# Side-chain swaps in a nanobody against a DUF968 protein

The target was a DUF968 domain-containing protein, possibly just one domain of it, and the binder was a 118-residue nanobody.

Target sequence: MHLTNLAKKPPVGFKTGKPKKNKKYLDKIRQMPCCVCQRFGENQQSPTTAHHPIHERFGTEKVADEKAIPLCEGHHQGLWDQSKIAIHKEPKLWQETYGADYSYS

Starting nanobody: QVQLVESGGGLVQPGGSLRLSCVASGFTSNIVIINWFRQAPGKEREFVAGVRIRSGTTYYADSVKGRFTVSRDDAKNTVYLQMNSLKPEDTGVYYCKRLAPRDPEQLWGQGTQVTVSS

Residues are numbered sequentially along each chain, not by an antibody scheme. The site combined helical target residues (R39, F40, E90's neighbour L93, and E96 to Y98) with loops around G41, S83 and E90. The nanobody initially met it mainly through CDR2 and CDR3.

All structures and binding effects here were computed and would need testing at the bench. Each variant was compared with the parent sequence, meaning the best design up to that point.

## Variant 1: L99→F

Binder L99, in CDR3, packed against target F40, T97 and Y98. Swapping it for phenylalanine was expected to reduce affinity greatly. No reliable binding arrangement emerged, so the cause was uncertain, though a broad, rigid ring may have fitted poorly between those residues.

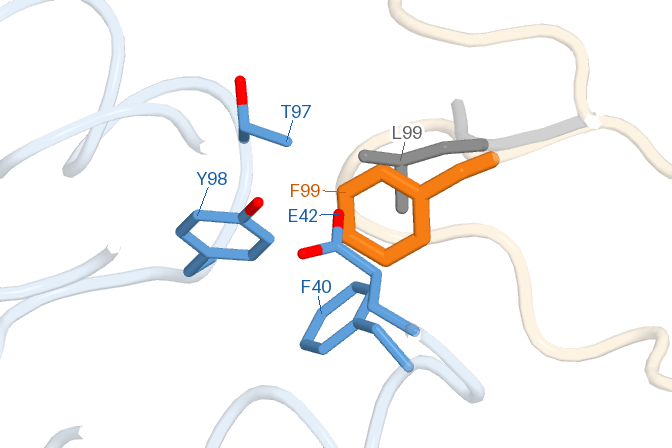
L99→F laid onto the parent's pose near target F40, E42, T97 and Y98, with the old side chain gray, the new one orange and target residues blue. The close-ups each come from a single predicted structure, whose polar contacts are dashed; some don't hold up in repeat predictions, and the text doesn't count them.

## Variant 2: R54→L

In CDR2, binder R54 formed a salt bridge with target E96. The predicted effect of leucine here was negative. It made no lasting contact with the target, probably because a short, neutral side chain could neither reach nor pair with the glutamate.

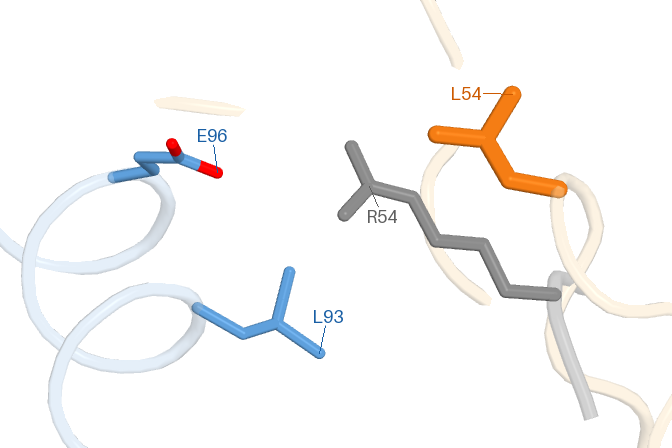
R54→L with target L93 and E96.

## Variant 3: Y59→S

The ring of binder Y59, also in CDR2, rested on target S83. Serine brought a predicted loss. It only grazed target Q82, suggesting that a hydroxyl without the ring offered too little surface to this loop.

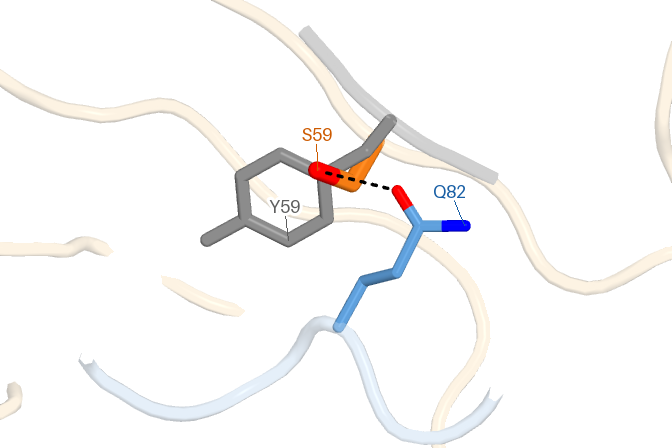
Y59→S beside target Q82, with the old binder laid onto the new pose.

## Variant 4: L99→P

Proline replaced the binder leucine that lay against target F40, T97 and Y98. The predicted loss was large, and the complex could not be modelled with confidence. Proline has little reach and restricts the backbone, either of which could have unsettled CDR3.

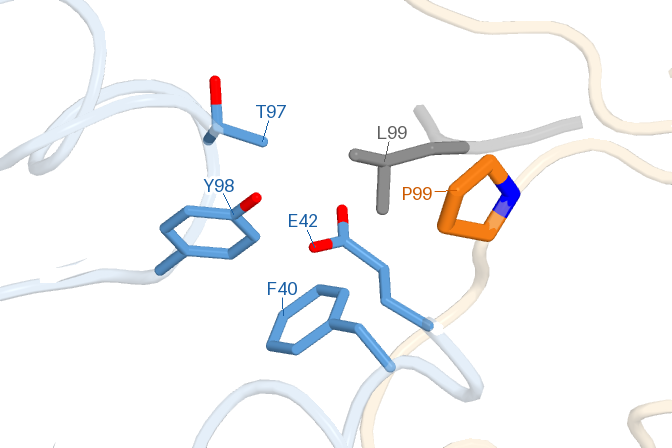
L99→P laid onto the parent's pose, with target F40, E42, T97 and Y98.

## Variant 5: L99→K

This swap put a flexible, positively charged lysine in place of binder L99 and its packing on target F40, T97 and Y98. Affinity was expected to fall sharply. The nanobody had no dependable placement, so length and charge alone apparently could not replace leucine's contacts in this parent.

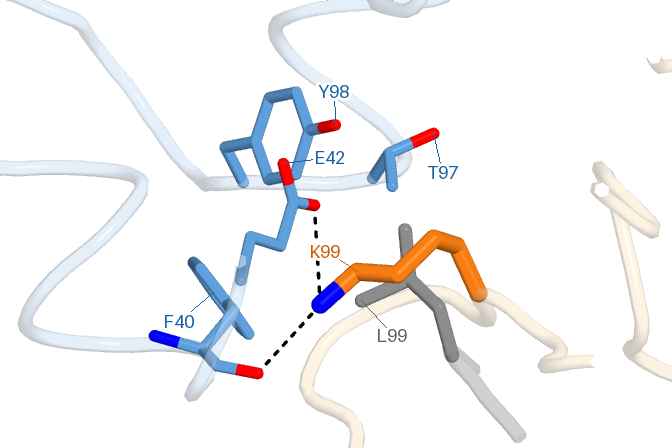
L99→K with target F40, E42, T97 and Y98.

## Variant 6: R54→F

Binder R54, the partner of target E96, was changed to phenylalanine. The predicted effect was strongly negative, with no convincing docked structure. Both hydrophobic swaps here removed the charge pair, which suggested that it mattered more than bulk.

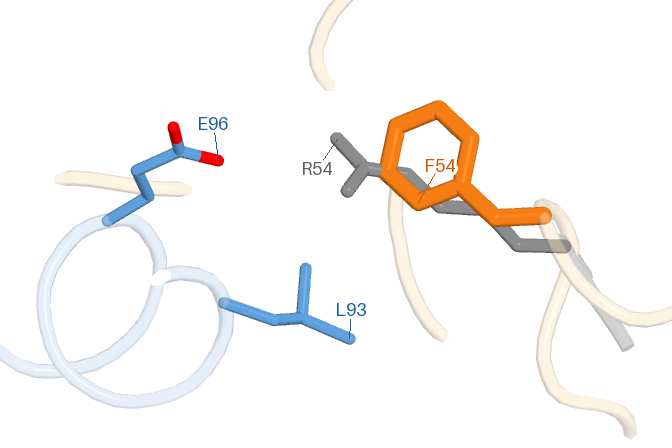
R54→F near target L93 and E96.

## Variant 7: P101→Y

Binder P101, in CDR3, only brushed target E96 and T97. Tyrosine was expected to enhance affinity, and this variant became the parent sequence.

The new ring packed on target E96. Elsewhere, binder V32 gained packing on target L93, binder Y59 packed on target Q82, and binder R52 hydrogen-bonded to the Q82 backbone. Binder K97 lost its hydrogen bond to the target F40 backbone. The benefit may have come from the larger contact surface, from freeing the loop of proline's constraint, or both.

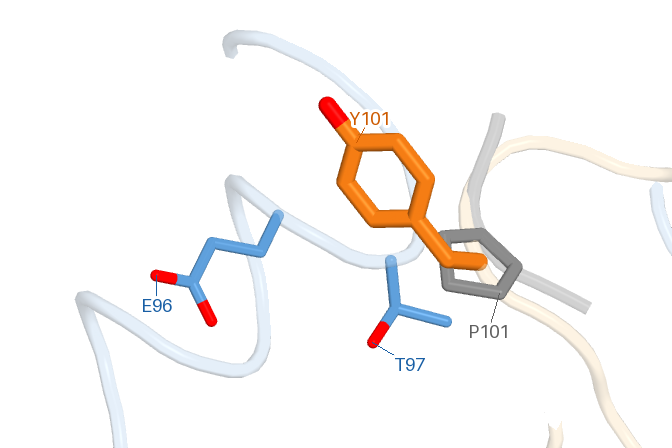
P101→Y with target E96 and T97.

## Variant 8: V32→L

In CDR1, binder V32 packed on target L93. Lengthening it to leucine gave a predicted loss, so the Y101 parent stayed.

Leucine touched target I85 as well as L93, and binder P104, Q106 and W108 picked up target Y98, E42 and N43, respectively. However, binder I33 came off target I85, and binder L99 came off target T97 and Y98. The extra bulk seemed to shift the nanobody, trading established packing for less useful contacts.

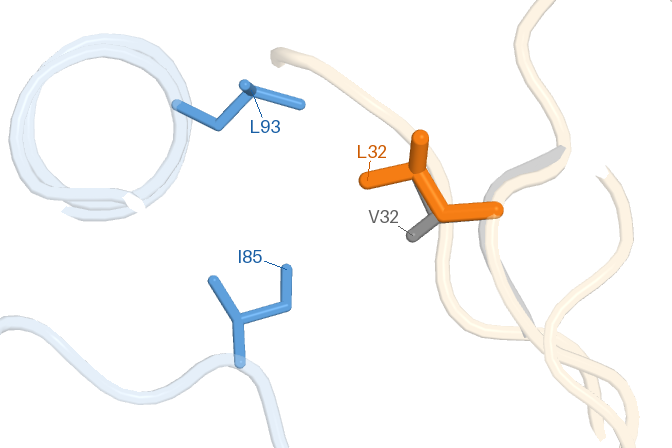
V32→L with target I85 and L93, the old binder laid onto the new pose.

## Variant 9: R52→I

Binder R52, in CDR2, hydrogen-bonded to the backbone of target Q82 and K84 and formed a salt bridge with target E90. Isoleucine was expected to reduce affinity severely. No trustworthy complex resulted, consistent with a hydrocarbon side chain being unable to supply either the charge or the hydrogen bonds.

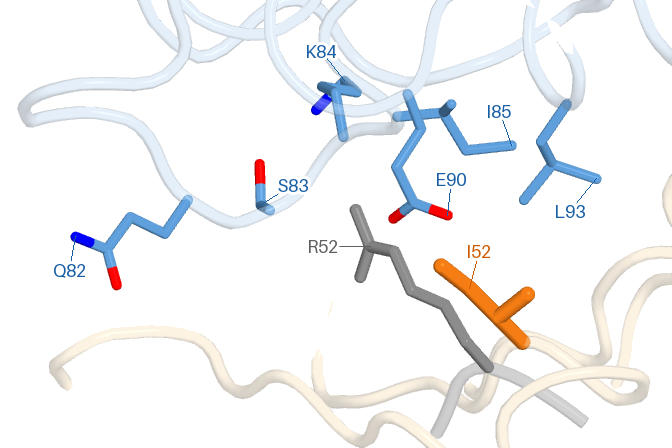
R52→I among target Q82, S83, K84, I85, E90 and L93.

## Variant 10: A100→D

Binder A100, in CDR3, made only glancing contact with target F40 and T97. Aspartate produced a large predicted loss and left the binding mode unresolved. Such light contacts did not explain the result, although a negative charge may have disturbed the loop or been unwelcome at a site containing several glutamates.

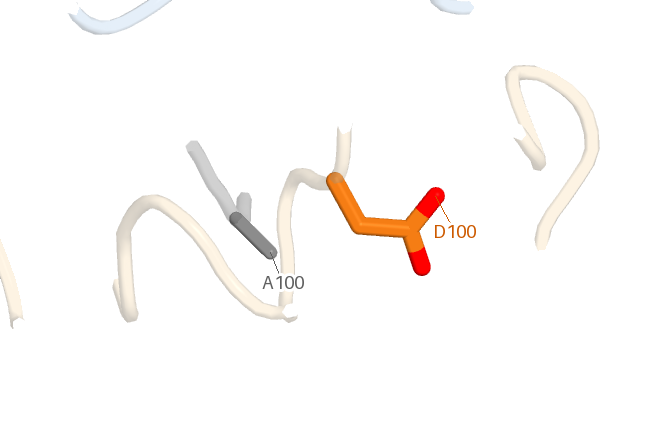
A100→D, with no target residue close enough to be drawn.

## Variant 11: Y59→W

In this parent, binder Y59 packed on target Q82 and S83. With tryptophan, the predicted effect was negative.

The larger ring kept that packing, and target E96 gained a hydrogen bond from binder Y101 and a salt bridge from binder R102. But binder R52 lost its hydrogen bonds to the target Q82 and K84 backbone, binder I33 left target I85, and binder K97 came close to the like-charged target K84. Accommodating tryptophan probably cost more along this loop than was recovered at E96.

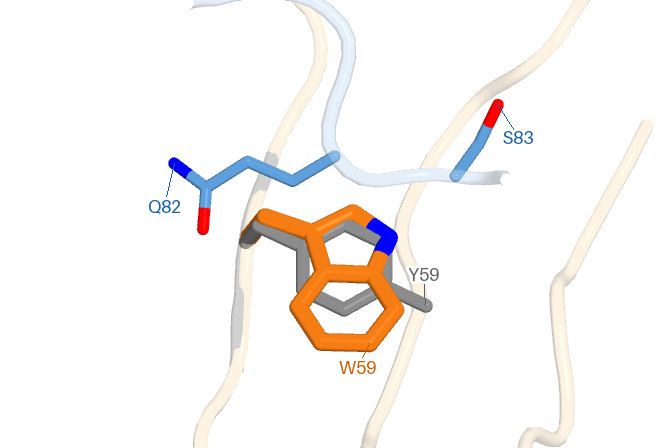
Y59→W with target Q82 and S83, the old binder laid onto the new pose.

## Variant 12: K97→H

Binder K97, at the base of CDR3, now lay only loosely against target F40, G41 and E42. Histidine was expected to reduce affinity substantially.

It skimmed target G41 and E42, while binder R52 and Q106 lost their hydrogen bonds to the backbone of target Q82 and F40, respectively. Lysine may have helped position its neighbours, or offered a useful charge near E42 that the mostly neutral histidine lacked.

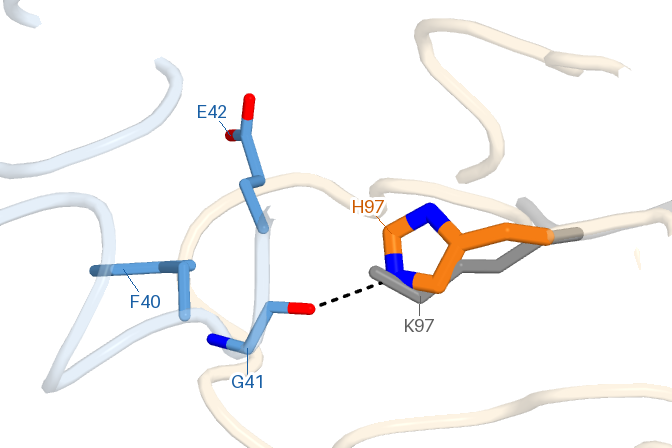
K97→H with target F40, G41 and E42.

## Variant 13: L99→F

Phenylalanine was placed at binder position 99 in the Y101 parent, where leucine packed on target T97 and Y98. A large predicted loss followed, again without a credible bound structure. The ring seemed unsuitable in either background.

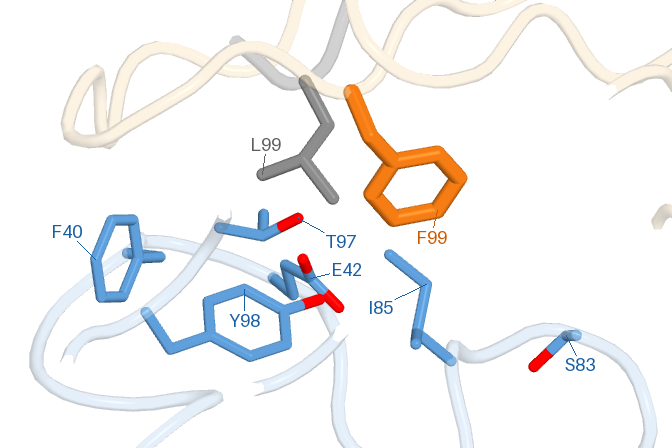
L99→F with target F40, E42, S83, I85, T97 and Y98.

## Variant 14: L99→R

Arginine replaced binder L99, which rested on target T97 and Y98. The result was a predicted gain, and R99 joined Y101 in the parent sequence.

Arginine packed on target F40, E42 and T97, formed a salt bridge with E42, and hydrogen-bonded to the F40 backbone. In the binder framework, F47 gained packing on target Q82 and the Y60 backbone hydrogen-bonded to it. Binder R52 lost its bond to the Q82 backbone, and binder Y59 left target S83.

A slender stem ending in a guanidinium group probably allowed packing and polar bonding together, which phenylalanine and proline could not offer. Lysine has less reach and fewer hydrogen-bond donors, but it was tested before Y101 was present, so the background may also have mattered.

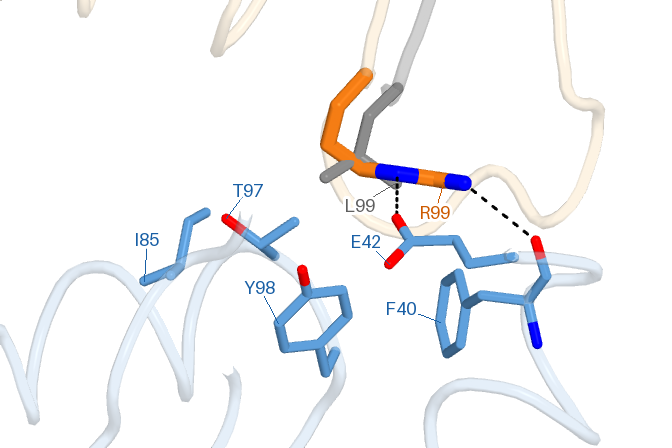
L99→R with target F40, E42, I85, T97 and Y98.

## Variant 15: Y59→I

Binder Y59, now packing on target Q82, was swapped for isoleucine. The predicted effect was strongly negative, and the nanobody found no well-defined position. Taken with serine and tryptophan, this suggested that the target loop suited tyrosine's particular size and flat shape.

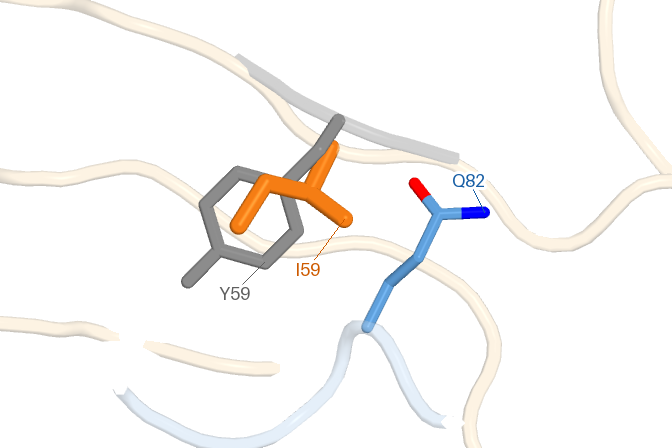
Y59→I laid onto the parent's pose beside target Q82.

## Variant 16: T57→S

Binder T57, in CDR2, had no persistent contact with the target. Serine left predicted affinity essentially unchanged, and the parent sequence was kept. It made no stable contact either, so the missing methyl group probably had little role at the interface.

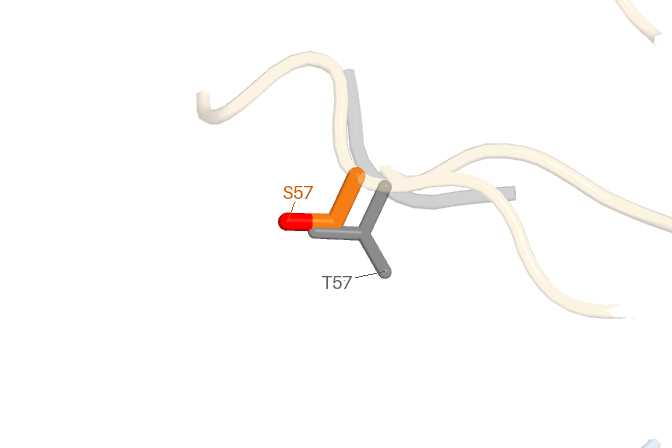
T57→S, with no target residue near enough to be drawn.

## The resulting design

The best design was variant 14, carrying L99→R + P101→Y. It showed a large predicted gain over the starting nanobody, and its interface was modelled with moderate confidence.

Final nanobody: QVQLVESGGGLVQPGGSLRLSCVASGFTSNIVIINWFRQAPGKEREFVAGVRIRSGTTYYADSVKGRFTVSRDDAKNTVYLQMNSLKPEDTGVYYCKRRAYRDPEQLWGQGTQVTVSS

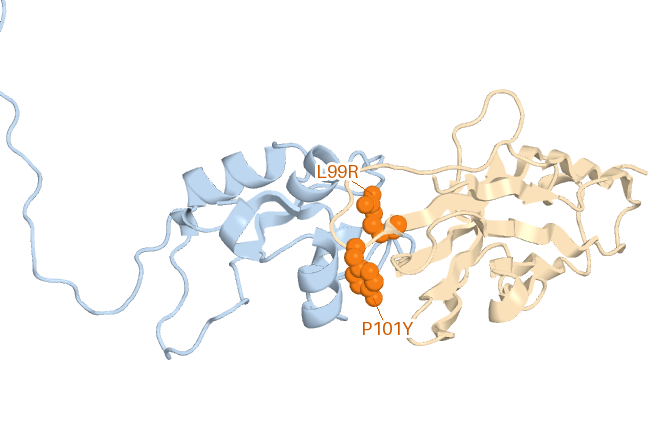
The whole final complex, with the target pale blue, the binder pale orange and the side chains that differ from the start as orange spheres.

## What this target wants from a binder

The predictions favored arginines at binder positions 52, 54 and 99, paired with target E90, E96 and E42, respectively. R52 and R99 also bonded to the target backbone, so hydrogen-bonding geometry probably mattered alongside charge.

For packing, they favored tyrosine at binder 101 against target E96, tyrosine at binder 59 against target Q82, and a compact valine at binder 32 against target L93. Binder R102, P104 and Q106, and framework contacts with target Q82 and S83, also supported the modelled interface but were never varied.

Swaps to avoid, by these predictions, were hydrophobic replacements at binder 52 or 54, and phenylalanine, proline or lysine at 99, with lysine tested only in the starting background. Serine, isoleucine or tryptophan at 59 and leucine at 32 were also disfavored. So were histidine at binder 97 and aspartate at 100, even though the original residues there made only light contact with the target.